# A minibinder for a Cyanovirin-N domain-containing protein

Our target is a Cyanovirin-N domain-containing protein from Aspergillaceae.

Target sequence: MSSFAESSRDVRIENRGPETWLVCEAQAEDGSWQPAEINLDDVIGNDDGWFSRDTTGFTQSADDITFEFRGSEPWLEAELPTRDGGSRGRQGINLGLHITNNDGNLEWYVSIEIYHWGH

Starting binder: MYIPRVRFKKMRSSEEVRKRLKEAIEAIKEFAKEHGVSLRVIVSRKNNPKFRGFLLQIEMFSPGSPPIELSSESDKLLKELKEYLIKKFGLNQ

Every structure here is computed, and each substitution's effect is inferred from the predicted interface rather than measured.

## The binder's second strand

We begin with p.Val41Ser and p.Ile42Gln together, and predicted binding drops sharply. In the starting design, our parent, binder Val41 makes a backbone hydrogen bond with target Ile112, while binder Ile42 grazes target Val110 and Ser111. The variant has no reliable pose. Losing two branched, strand-favoring side chains may undermine the pairing of strands, though we cannot apportion the blame.

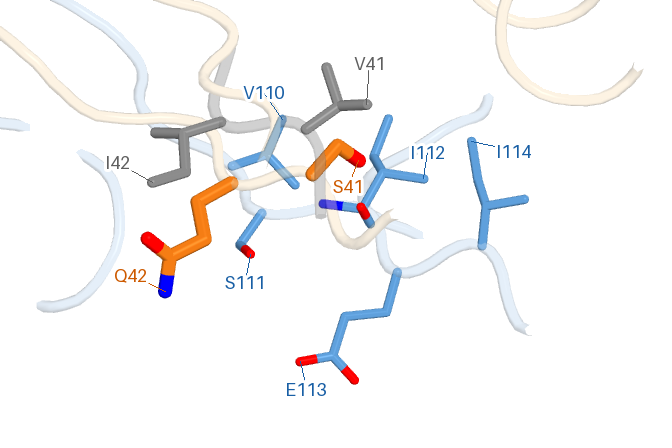
Substitutions p.Val41Ser and p.Ile42Gln laid onto the parent's pose near target Val110 to Ile114, with old side chains gray, new ones orange and target residues blue. Here and below, any dashes link polar atoms that lie close in one sampled model; a bond that most other predictions lack is treated as absent in the text.

With p.Asn47Ser, farther along the strand, predicted binding improves. Like the asparagine, serine hydrogen-bonds to the backbone of target Glu37 and rests against target Ile38, but it adds hydrogen bonding to target Leu106, including a backbone-to-backbone link. Binder Arg18 meanwhile loses its packing on target Thr56. The smaller residue perhaps lets the chains settle closer here, and this variant becomes the parent.

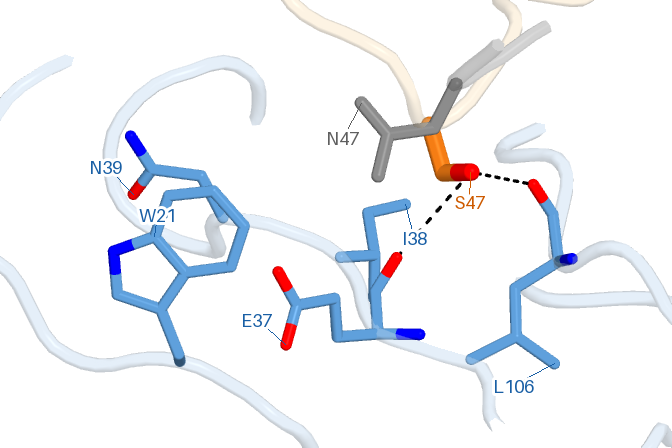
Substitution p.Asn47Ser with target Trp21, Glu37, Ile38, Asn39 and Leu106.

Next, p.Arg40Lys with p.Val43Asn presumably makes the binder far inferior to the parent at binding. Binder Arg40 forms a salt bridge with target Glu113, and binder Val43 both packs against target Val110 and pairs with its backbone. After the change, no convincing pose emerges. Lysine keeps the charge, whereas asparagine is polar and a poor strand former, so I suspect position 43, but this trial cannot separate them.

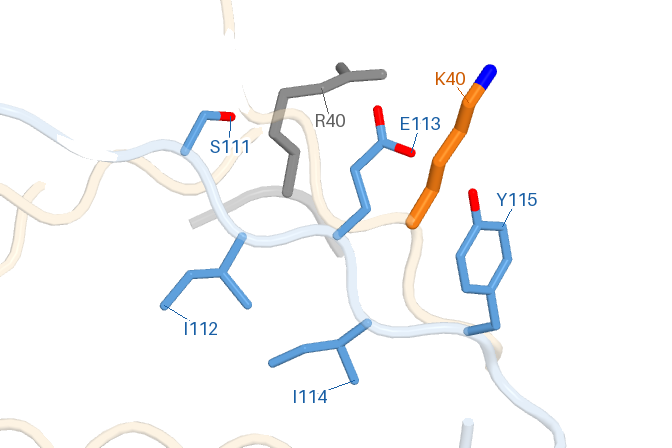
Substitution p.Arg40Lys laid onto the parent's pose near target Ser111 to Tyr115.

According to the prediction, p.Lys46Ala binds far worse than the parent. The binder's lysine lies against target Glu107; with alanine, the complex cannot be placed with confidence. Alanine offers neither reach nor charge, although that one contact hardly explains so large an effect.

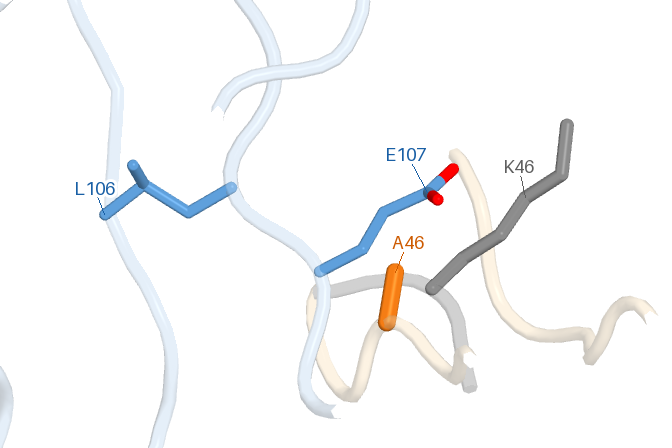
Substitution p.Lys46Ala beside target Leu106 and Glu107.

## The strand and its flanks

Combining p.Ser38Asn and p.Ser44Val stabilizes the modelled complex. In the binder loop before the strand, Asn38 keeps serine's hydrogen bond to the backbone of target His116, adds another to that histidine and packs on target Tyr115. Binder Ser44 only brushes target Trp108 and Tyr109, whereas valine packs against target Glu107, which now also forms a salt bridge with binder Lys46. Either substitution could be responsible, and we carry both forward.

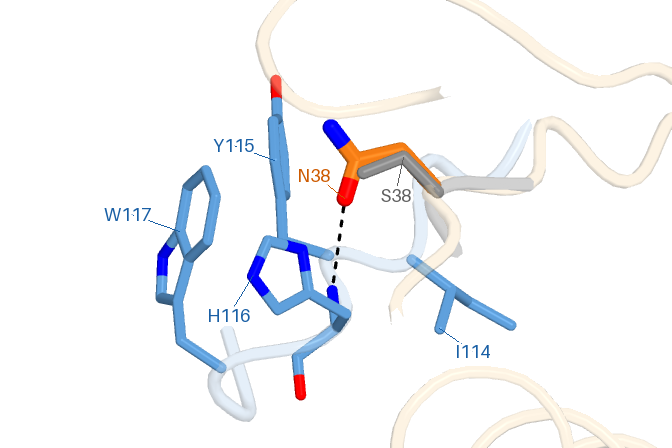
Substitution p.Ser38Asn with target Ile114, Tyr115, His116 and Trp117.

With p.Ile28Lys and p.Val44Leu, the binder is expected to bind much less tightly. In the parent, Ile28 on the first helix packs against target Ile114, and binder Val44 against target Glu107. The variant finds no dependable pose. A charge at a hydrophobic contact could be costly, and so could a longer, less strand-favoring residue at 44.

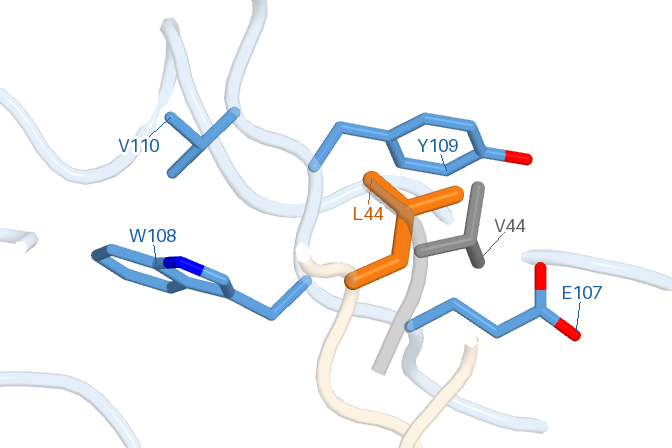
Substitution p.Val44Leu laid onto the parent's pose near target Glu107 to Val110.

Given p.Leu39Val, predicted binding stays about level. Both residues, at the start of the binder's strand, make the same backbone hydrogen bond with target Ile114. A main-chain contact can plausibly survive such a conservative swap. The parent keeps its leucine.

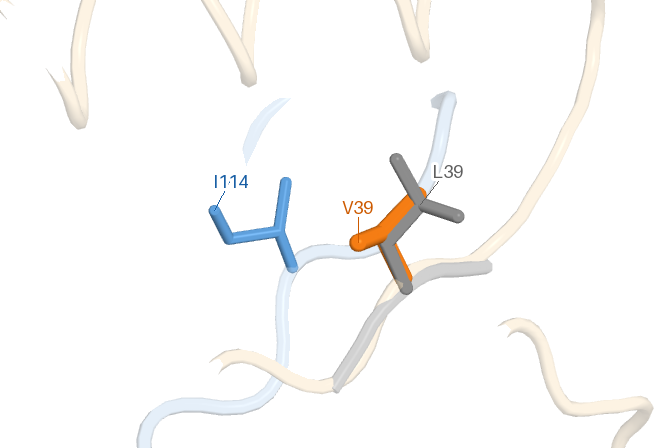
Substitution p.Leu39Val beside target Ile114.

Back at position 46, predicted binding suffers with p.Lys46Met. Methionine still lies against target Glu107 but cannot form lysine's salt bridge. This suggests that a long side chain does part of the job and the positive charge adds to it.

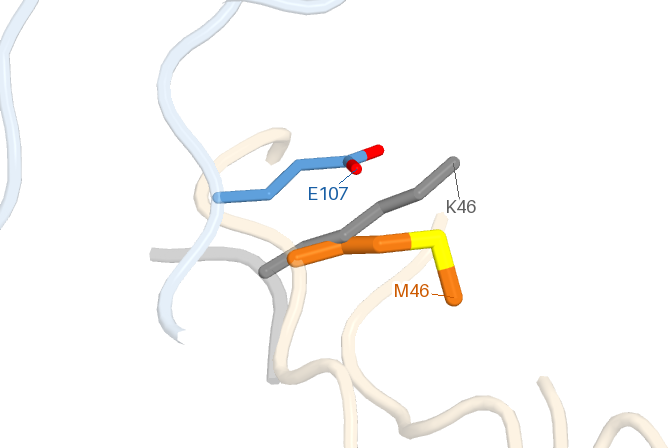
Substitution p.Lys46Met beside target Glu107.

At the same site, p.Lys46Asp presumably leaves the binder far inferior to the parent. Both the packing and the salt bridge with target Glu107 disappear, and no steady contact replaces them. Aspartate is short and would repel the glutamate. Taken with alanine and methionine, it points to a preference for length plus positive charge.

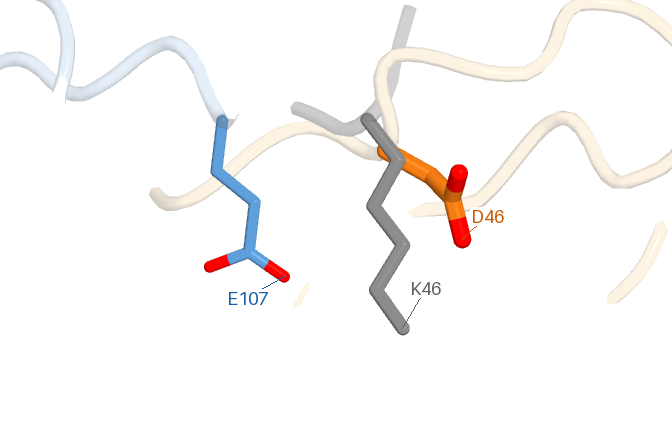
Substitution p.Lys46Asp beside target Glu107.

One residue earlier, the prediction has p.Arg45Phe binding far worse than the parent. Phenylalanine retains the backbone pairing with target Trp108 and the packing on target Val43, and even packs against that tryptophan. What it loses is arginine's hydrogen bond to the backbone of target Asp42. Apparently, extra hydrophobic contact is no replacement for a donor here.

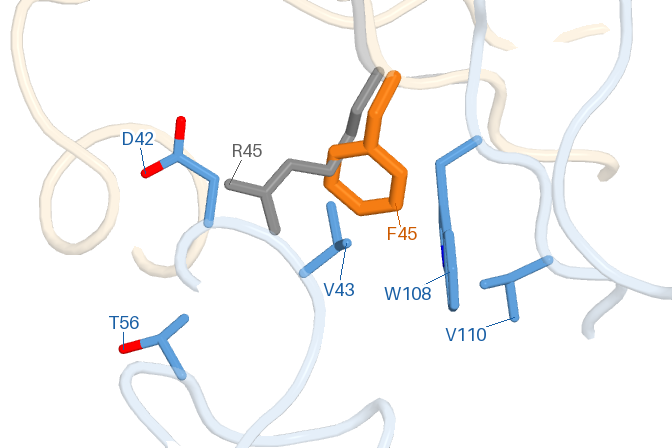
Substitution p.Arg45Phe among target Asp42, Val43, Thr56, Trp108 and Val110.

## Around the target's C-terminal residues

Together, p.Lys29Met and p.Arg52Thr strongly destabilize the predicted complex. On the binder's first helix, methionine packs against target Ile114 just as lysine does. On its third strand, neither arginine nor threonine at 52 holds a steady target contact. The contacts leave this loss unexplained.

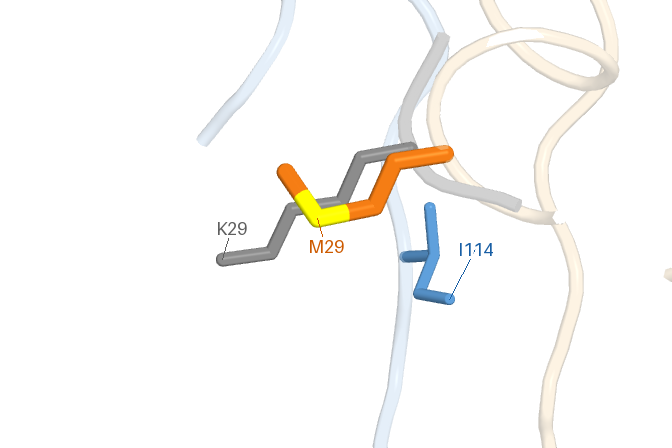
Substitution p.Lys29Met beside target Ile114.

With p.Asn38Pro, we expect the binder to bind less tightly. The loop asparagine packs on target Tyr115 and hydrogen-bonds to target His116; proline gives all that up and merely skims target Ile114. Having no donor and a constrained backbone, proline probably suits this polar contact poorly.

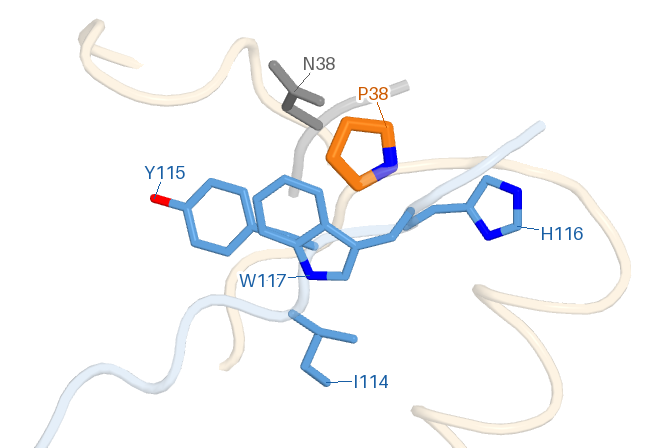
Substitution p.Asn38Pro with target Ile114, Tyr115, His116 and Trp117.

Given p.Lys33Glu and p.Arg52Lys, predicted binding drops. Binder Lys33, on the first helix, only grazes target His116, and glutamate grazes that residue and target Gly118. Binder Lys52 just reaches target Asp42, where arginine has no steady contact. Such faint contacts offer little explanation. Both trials replacing Arg52 lose ground, but neither changes it alone.

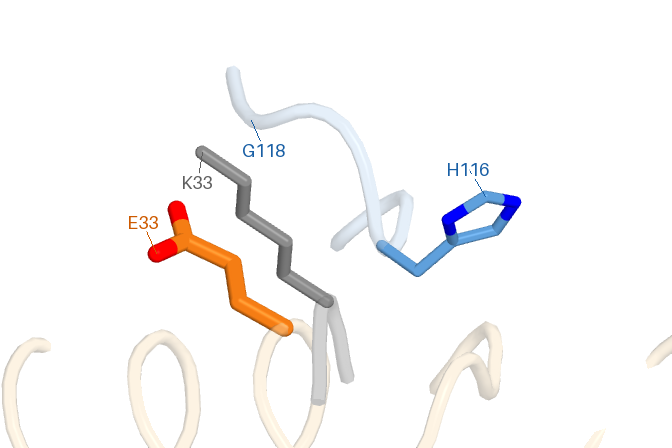
Substitution p.Lys33Glu near target His116 and Gly118.

As for p.Phe61Gly, predicted binding is essentially unaffected. The phenylalanine, in a binder loop, packs against target Glu113 and Tyr115, while glycine keeps only a glancing contact with the glutamate. So a visible aromatic contact may contribute little. The parent stays as it is.

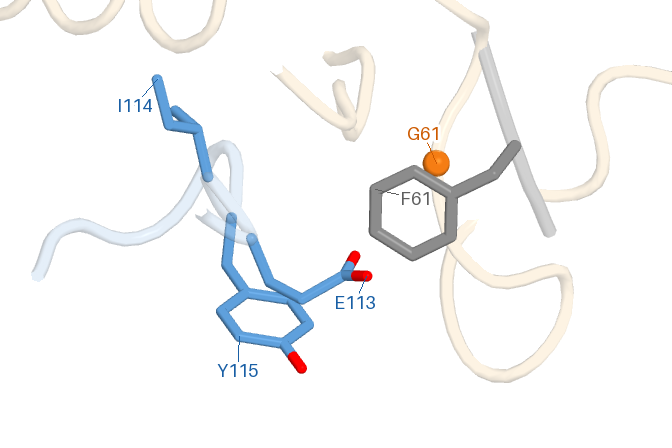
Substitution p.Phe61Gly near target Glu113, Ile114 and Tyr115.

## Around target Asp42

The pair p.Arg45Gln and p.Asn48Thr presumably makes the binder superior to the parent at binding. Glutamine preserves arginine's contacts with target Val43 and Trp108, along with the hydrogen bond to the backbone of target Asp42 that phenylalanine could not make. Binder Thr48 lightly touches target Trp21 and Glu37, where asparagine has no steady partner.

The neighbors rearrange too. Binder Ser47 leaves target Ile38, pairs with the backbone of target Asn39, and packs against and hydrogen-bonds to target Asp42, while binder Lys46 loses its salt bridge. Ser47's new contacts may account for the gain, though neither substitution can claim it alone. Both enter the parent.

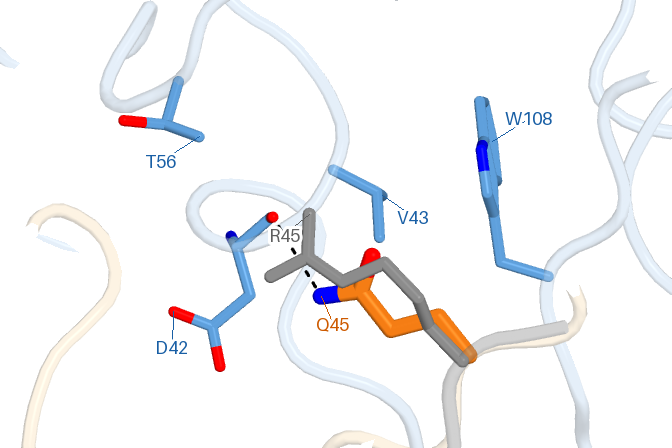
Substitution p.Arg45Gln among target Asp42, Val43, Thr56 and Trp108.

According to the prediction, p.Arg18Phe binds worse than the parent. Arg18, on the binder's first helix, starts out salt-bridged to target Asp42 but by now only brushes target Asp54, Thr55 and Thr56. Phenylalanine makes no steady contact, and the pose shifts. A positive charge near this acidic surface may help even without a close partner.

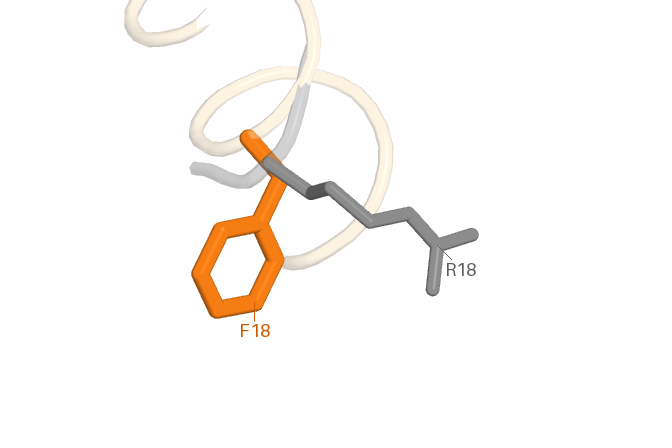
Substitution p.Arg18Phe, with the old binder laid onto the new pose and no target residue close enough to draw.

One helical turn away, p.Ser14Leu destabilizes the modelled complex. Leucine still packs on target Asp42 and Thr56 but cannot make serine's hydrogen bond to the aspartate. Binder Gln45 also loses its bond to that residue's backbone. A small hydroxyl group seems to suit this spot better than hydrophobic bulk.

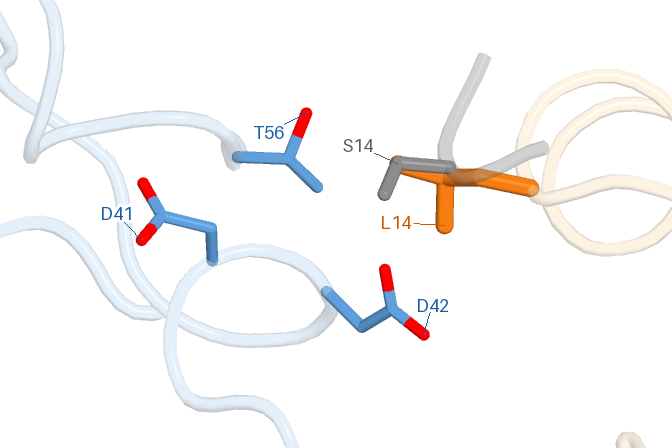
Substitution p.Ser14Leu near target Asp41, Asp42 and Thr56.

## Along the paired strand and beyond

With p.Pro49Lys, in the loop after the strand, the binder is expected to bind more tightly. Proline packs against target Trp21 and Glu37. Lysine instead uses its backbone to hydrogen-bond to Glu37, while binder Thr48 gains packing on that glutamate and binder Lys46 on target Asn105. The new charge sits close to target Arg16, which should be unfavorable, so the benefit may come from freeing the backbone. This becomes our parent.

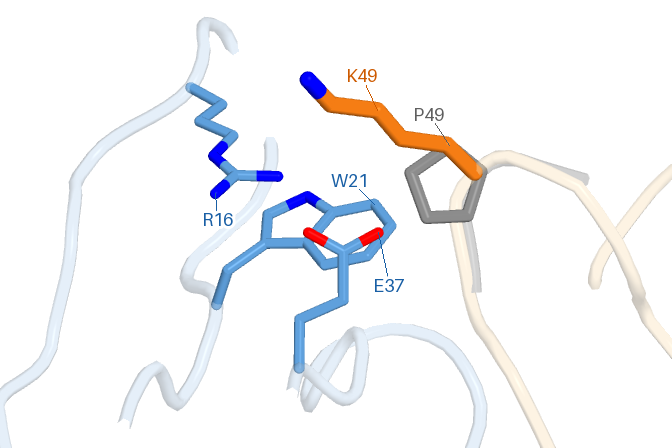
Substitution p.Pro49Lys with target Arg16, Trp21 and Glu37.

Given p.Arg40Ser and p.Ile42Leu, predicted binding drops steeply. Serine loses the binder's salt bridge to target Glu113 and only skims target Ser111 to Glu113. Leucine keeps isoleucine's packing on target Tyr109 and adds target Ser111. Farther away, binder Thr48's packing and Lys49's hydrogen bond to target Glu37 are lost. The missing salt bridge is a plausible cause, but the two substitutions are not tested apart.

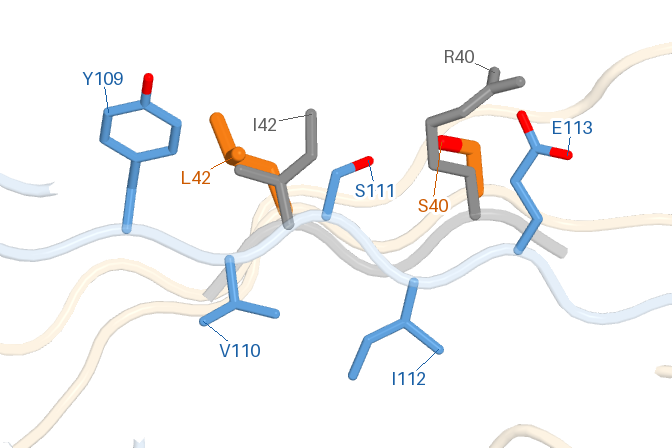
Substitutions p.Arg40Ser and p.Ile42Leu along target Tyr109 to Glu113.

## The interface as a whole

The best design carries p.Ser38Asn, p.Ser44Val, p.Arg45Gln, p.Asn47Ser, p.Asn48Thr and p.Pro49Lys. It has a confidently modelled interface and is predicted to bind far better than the starting design.

Its sequence is: MYIPRVRFKKMRSSEEVRKRLKEAIEAIKEFAKEHGVNLRVIVVQKSTKKFRGFLLQIEMFSPGSPPIELSSESDKLLKELKEYLIKKFGLNQ

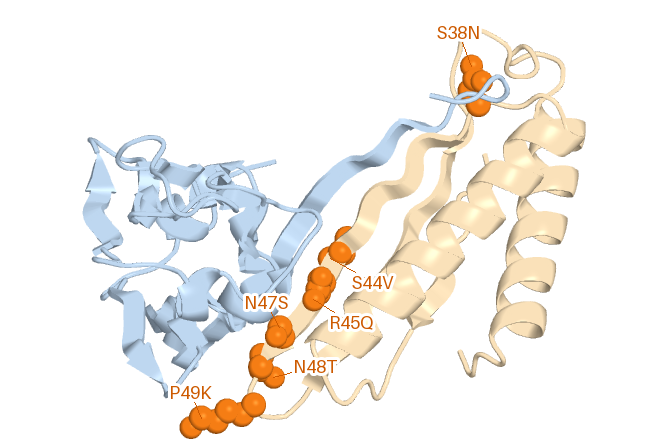
The whole final complex, with the target pale blue, the binder pale orange and side chains that differ from the start as orange spheres.

So what does this target want? The predictions favor a binder strand whose positions 39, 41, 43 and 45 pair with the backbones of target Ile114, Ile112, Val110 and Trp108. They favor keeping branched hydrophobic residues at binder positions 41 to 44, with Ile25 and Ile28 on the helix covering target Ile112 and Ile114, although the evidence comes from paired substitutions and contacts alone.

Beside that strand, they favor long, positive side chains: binder Lys46 near target Glu107 and Asn105 and, less certainly, binder Arg40 facing target Glu113. Around target Asp42, they favor hydrogen-bond donors, namely binder Ser14, Gln45 and Ser47. Binder Arg52 ends up salt-bridged to that aspartate, and binder Arg18 appears worth keeping too. At the strand's ends, the favored design has Asn38 bonding to target His116, and Thr48 and a non-proline residue at 49 meeting target Glu37.

Binder positions 39 and 61 show some tolerance. The predictions argue against a short or acidic residue at 46, large hydrophobic residues at 14, 18 and 45, and proline at 38, and they suggest caution with polar replacements in the hydrophobic middle of the strand.